Engineer: The target is a bacterial ester cyclase, and the site spans several helices, neighbouring loops and a little of a strand. The binder is an antibody Fv with heavy (HC) and light (LC) chains, each numbered sequentially.

The target sequence is: MTQLRDFATRYTAAWCSQDAANVQKFFAPSGSLMINGGTSSVGRSAITQAAQGFMTAFPDLKVYMDDLVETQGKILYHWTFEGTHSETGKRVRISGFESWRIGDDGLIAESLGNFDAADLERQIKGANS

The starting design is: VH: QVQLVQSGAEVKKPGASVKVSCKASGYTFTHYILNWMRQAPGQGLEWMGWITPLSGDATYADKFQGRVTFTLDTSISTAYMELSRLRSDDTAVYYCARNMAKPFVKAASKWGQGTLVTVSS VL: DVVMTQSPLSLPVTLGQPASISCRSSQSLVLINGLSYLHWYLQKPGQSPQLLIYLASYQFWGVPDRFSGSGSGTDFTLKISRVEAEDVGVYYCMQTFQDPQTFGQGTKLEIK

Analyst: All the structures and binding effects here are computed predictions, and none is measured.

Engineer: How does HC L54V, in CDR-H2, fare?

Analyst: It ranks about level with the start, which stays in place. HC Leu54 rests against target Gln52, while the shorter valine finds no lasting partner, so that contact seems to contribute little.

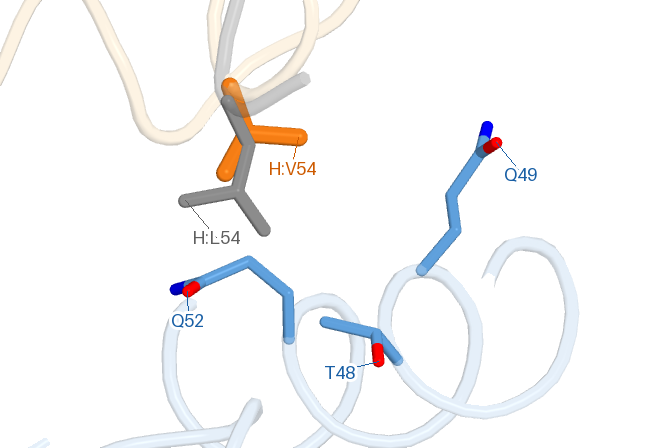
HC L54V near target Thr48, Gln49 and Gln52, with the old side chain gray, the new one orange and target residues blue. Dashes in these pictures mark polar contacts in a single prediction; some don't hold up in repeat predictions, and the text doesn't count them.

Engineer: What about HC T52S and HC S55V in CDR-H2, together with LC I32S in CDR-L1?

Analyst: That variant outperforms the start in silico and becomes the best design so far. HC Ser52 hydrogen-bonds to target Gln49, where threonine simply made close contact. HC Val55 lies against target Thr48, whereas serine only grazed target Ser45. LC Ser32 hydrogen-bonds to the backbone of target Gly37, replacing isoleucine's packing and backbone-to-backbone bond there. The swaps arrive together, so none can take the credit alone.

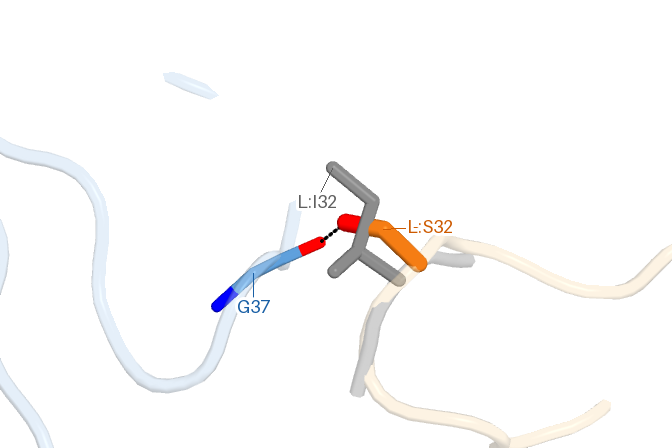
LC I32S beside target Gly37.

Engineer: Building on that, what does HC D57I do in CDR-H2?

Analyst: It is predicted to be severely damaging. HC Asp57 hydrogen-bonds to target Ser45, and an isoleucine side chain cannot. That loss may matter, but the variant cannot be placed reliably on the target, so its contacts are unknown.

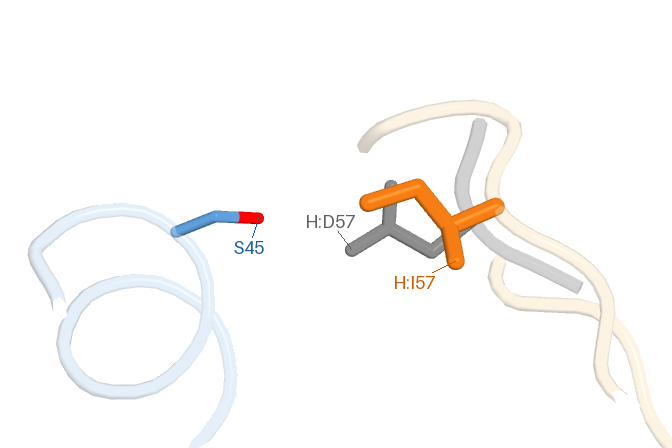
HC D57I overlaid on the earlier design's pose, near target Ser45.

Engineer: And HC D57E?

Analyst: This swap is predicted to be tolerated, with no real gain, so aspartate stays. Glutamate keeps the hydrogen bond to target Ser45. Taken with isoleucine, this suggests that the carboxylate matters more than the exact side-chain length.

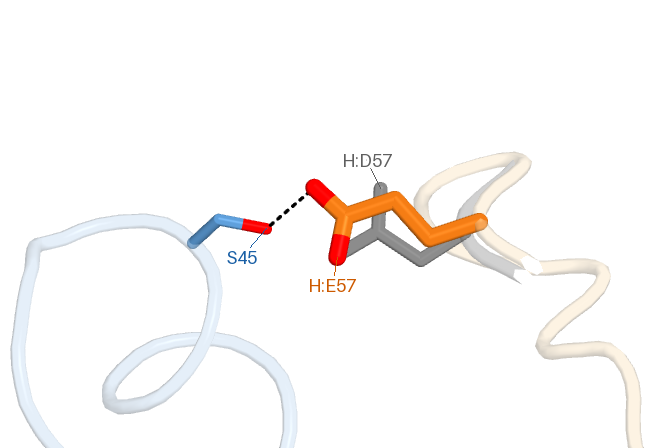
HC D57E beside target Ser45.

Engineer: What happens with HC A101S, in CDR-H3?

Analyst: It ranks far worse. Like alanine, serine touches target Glu87 and bonds through its backbone to target His85, and it adds a hydrogen bond to target Ser86. However, LC Trp61 loses its hydrogen bond to target Glu87. The added hydroxyl may disturb a closely fitted polar arrangement.

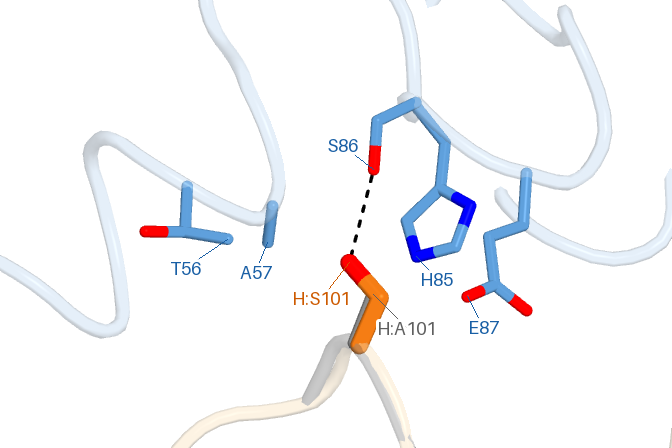
HC A101S with target His85, Ser86 and Glu87.

Engineer: Back in CDR-H2, how does HC L54H compare?

Analyst: It underperforms the best design so far in silico. Histidine meets target Gln52 as leucine does, but HC Ile33 loses contact with target Gln49. Since the smaller valine is tolerated in the starting design, the rigid, polar ring may be unsettling its neighbours.

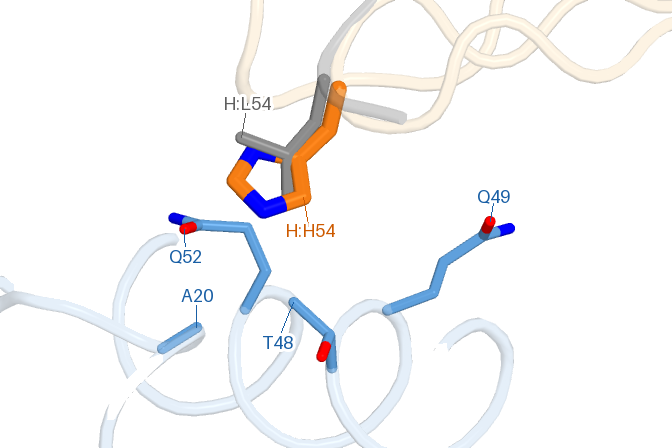
HC L54H with target Thr48, Gln49 and Gln52.

Engineer: What about LC W61H, in CDR-L2?

Analyst: That ranks worse. LC Trp61 spreads across target His85, Glu87, Thr88 and Ile124 and hydrogen-bonds to Glu87, while histidine holds no stable contact. Elsewhere, contacts shift both ways: HC Phe104, for example, leaves target Ala50 and meets target Leu120. The smaller ring probably cannot span the patch that tryptophan covers.

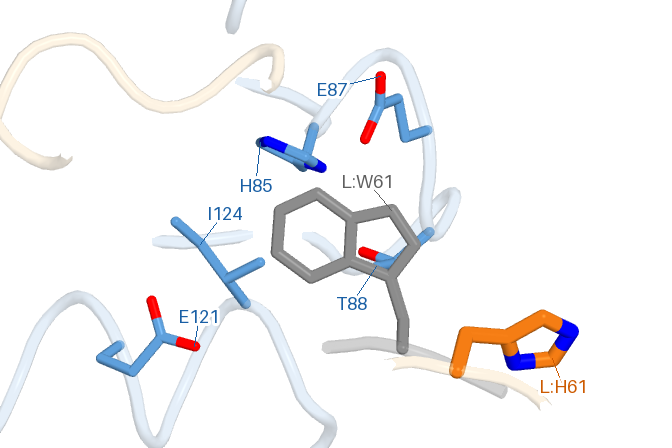
LC W61H with target His85, Glu87, Thr88 and Ile124.

Engineer: And HC P103R, in CDR-H3?

Analyst: It underperforms by a wide margin in silico. HC Pro103 nestles against target Gly53 and Phe54, where glycine's lack of a side chain allows a close approach to the helix. A long, charged arginine plausibly fits badly there, though the variant has no trustworthy modelled arrangement to confirm it.

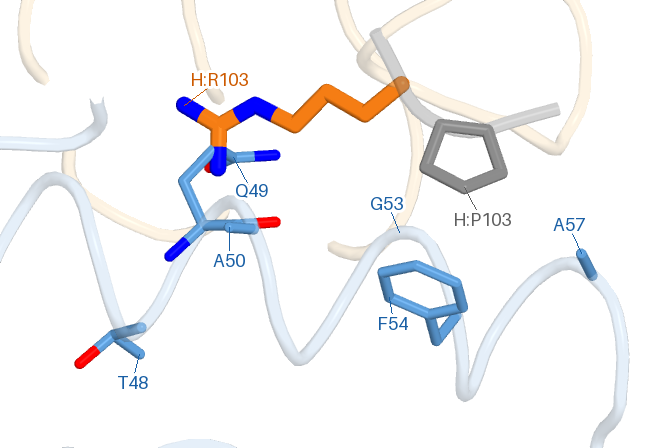
HC P103R overlaid on the earlier design's pose, near target Gly53 and Phe54.

Engineer: In the same loop, what does HC K106P do?

Analyst: It is predicted to be advantageous and is carried forward in the best design so far. Neither lysine nor proline keeps a contact with the target, although HC Leu54 now reaches target Thr48 and Gln49. Proline restricts the backbone and may favor a useful loop shape, but direct contacts don't explain the gain.

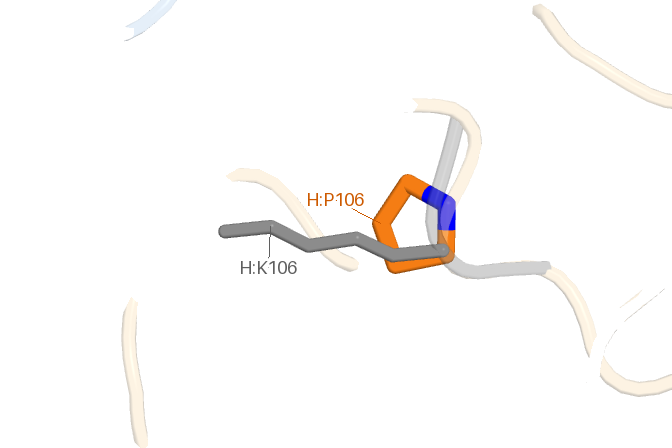
HC K106P, with no target residue close enough to be drawn.

Engineer: How does HC Y32Q fare in CDR-H1?

Analyst: It ranks far worse. HC Tyr32 leans on target Thr56, which glutamine only brushes. A broad aromatic ring probably gives the threonine a surface that a narrow, flexible amide cannot supply.

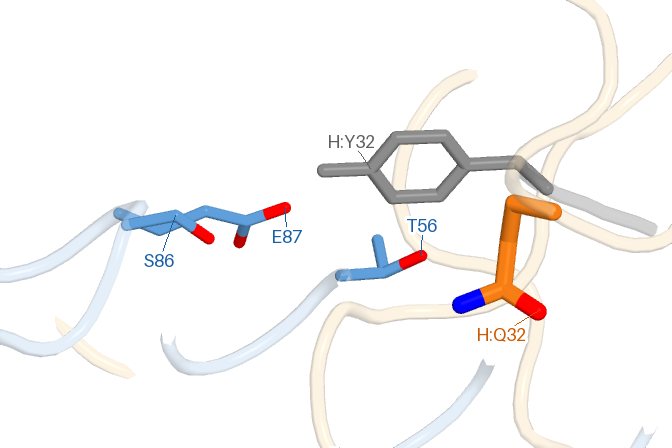
HC Y32Q with target Thr56, Ser86 and Glu87.

Engineer: What if HC Y32T is combined with HC R98L and HC F104L in CDR-H3?

Analyst: The combination is predicted to be highly damaging. Beforehand, HC Tyr32 contacts target Thr56, HC Arg98 forms a salt bridge with target Glu87, and HC Phe104 sits against target Ile35, Ala50 and Phe54. The variant's placement is too uncertain to assign contacts. Losing the aromatic rings or the charge could each hurt, and the blame cannot be divided.

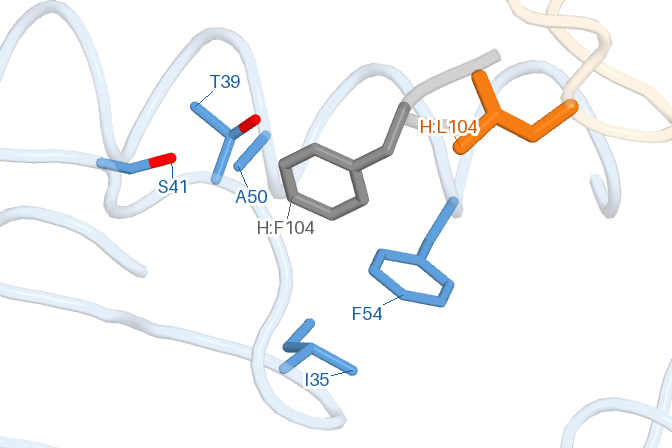
HC F104L overlaid on the earlier design's pose, near target Ile35, Ala50 and Phe54.

Engineer: What about HC K102Q, also in CDR-H3?

Analyst: The ranking is essentially unchanged, and the swap is not kept. Lysine's salt bridge to target Glu121 becomes a hydrogen bond, with close contact preserved. Meanwhile, HC Phe104 trades target Ala50 for Phe115, and LC Asn33 lets go of target Gly37. A positive charge appears dispensable at this position.

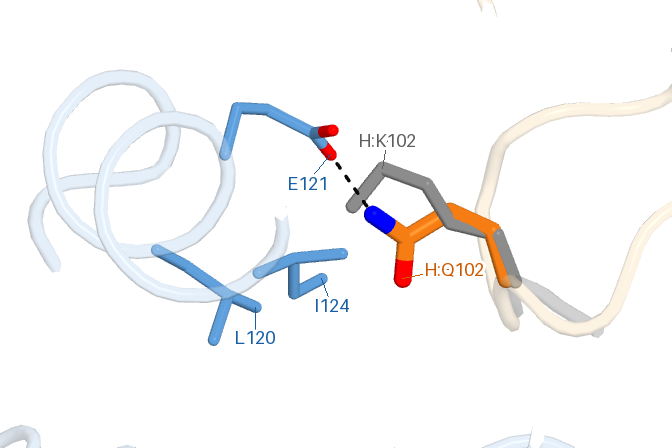
HC K102Q with target Leu120, Glu121 and Ile124.

Engineer: Returning to CDR-L2, how does LC W61N do?

Analyst: It underperforms in silico. Asparagine keeps none of tryptophan's contacts with target His85, Glu87, Thr88 and Ile124, and other contacts reshuffle. Both asparagine and histidine can donate hydrogen bonds, so tryptophan's reach and broad face are probably what they lack.

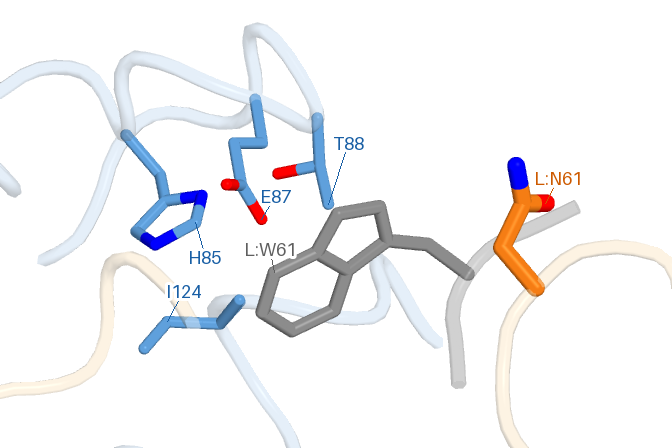
LC W61N with target His85, Glu87, Thr88 and Ile124.

Engineer: And HC P103N?

Analyst: It ranks far worse. Asparagine still meets target Gly53 and Phe54, but LC Asn33 loses its backbone bond to target Gly37 and its packing against Gly37 and Gly38. Since arginine also fares poorly here, proline's compact, rigid ring may help position the surrounding loops.

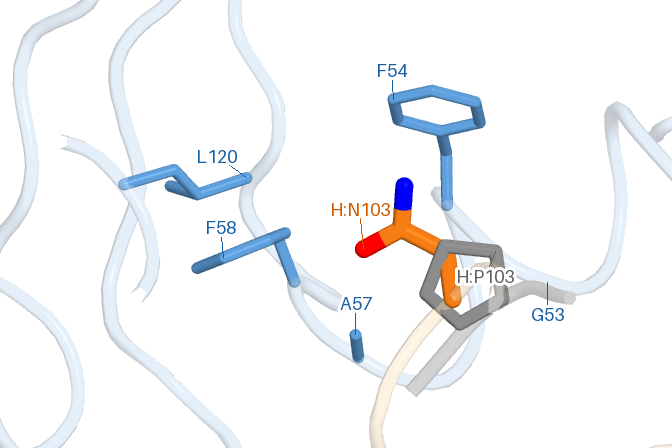
HC P103N with target Gly53, Phe54, Ala57 and Phe58.

Engineer: What does HC K102H do?

Analyst: It is predicted to be strongly advantageous and becomes the best design so far. Histidine stays against target Glu121, replacing the salt bridge with a hydrogen bond. Next door, HC Pro103 leaves target Gly53 and gains Ala57 and Phe58. HC Val55 picks up target Thr48, while HC Leu54 releases Thr48 and Gln49. Glutamine also hydrogen-bonds to Glu121 without a gain, so the benefit may come from the ring's shape and how it seats the loop.

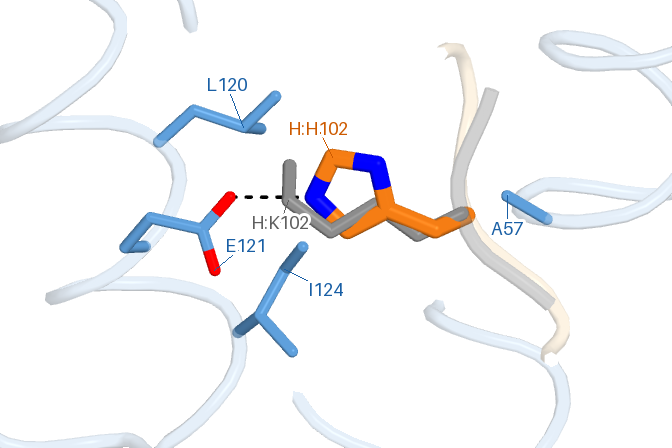
HC K102H with target Ala57, Leu120, Glu121 and Ile124.

Engineer: How about HC H31Y, in CDR-H1?

Analyst: It is predicted to be tolerated but ranks about the same, so histidine stays. Tyrosine retains the packing and backbone hydrogen bond at target Thr56 while dropping the contact with target Gln52. A bond made through the backbone can survive a new side chain, which may explain the tolerance.

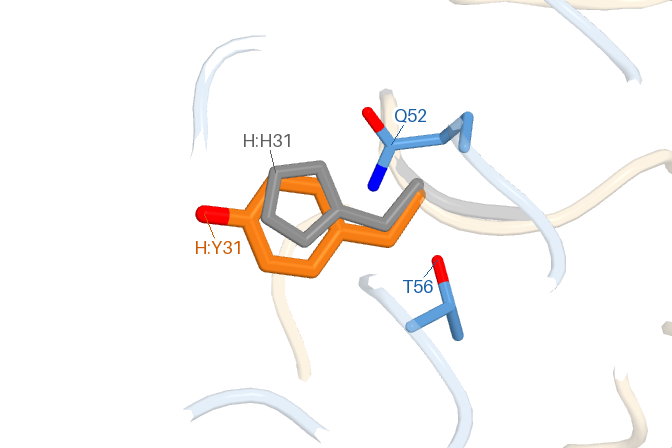
HC H31Y with target Gln52 and Thr56.

Engineer: Which design is best overall?

Analyst: The one carrying HC T52S, S55V, K102H and K106P with LC I32S. It ranks far better than the start, and its interface is predicted with confidence.

Its sequences are: VH: QVQLVQSGAEVKKPGASVKVSCKASGYTFTHYILNWMRQAPGQGLEWMGWISPLVGDATYADKFQGRVTFTLDTSISTAYMELSRLRSDDTAVYYCARNMAHPFVPAASKWGQGTLVTVSS VL: DVVMTQSPLSLPVTLGQPASISCRSSQSLVLSNGLSYLHWYLQKPGQSPQLLIYLASYQFWGVPDRFSGSGSGTDFTLKISRVEAEDVGVYYCMQTFQDPQTFGQGTKLEIK

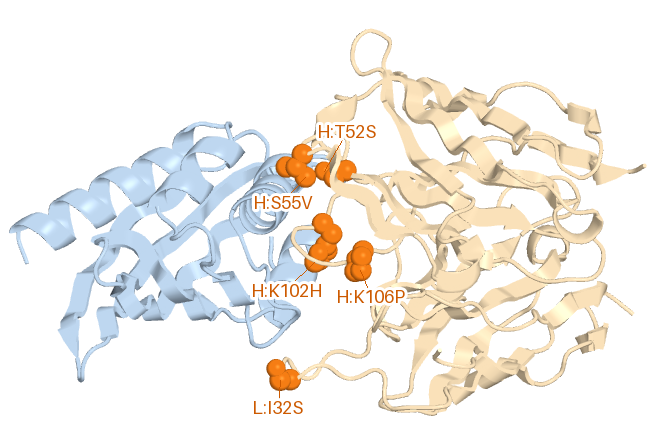
The whole final complex, with the target pale blue, the binder pale orange and side chains that differ from the start as orange spheres.

Engineer: So what does this target want from a binder?

Analyst: The predictions favor a closely fitted CDR-H3: a small alanine at HC 101 beside target His85 and Glu87, histidine at HC 102 against target Glu121, and proline at HC 103 against target Phe54, Ala57 and Phe58. They also favor proline at HC 106, away from direct contact. HC Arg98 pairs with target Glu87 and HC Phe104 meets target Phe115, though neither is varied alone.

Around that loop, they favor large aromatics, with HC Tyr32 on target Thr56 and LC Trp61 across the patch around target Glu87, plus either acidic residue at HC 57 for target Ser45. Serines at HC 52 and LC 32 with valine at HC 55 are favored as a set. HC 31 accepts histidine or tyrosine, and HC 54 leucine or valine.

The predictions argue against shrinking HC Tyr32 or LC Trp61, replacing HC Pro103 with a polar or charged residue, and placing isoleucine at HC 57, histidine at HC 54 or serine at HC 101. At this site, they seem to reward shape and fit more than simply adding a hydrogen bond.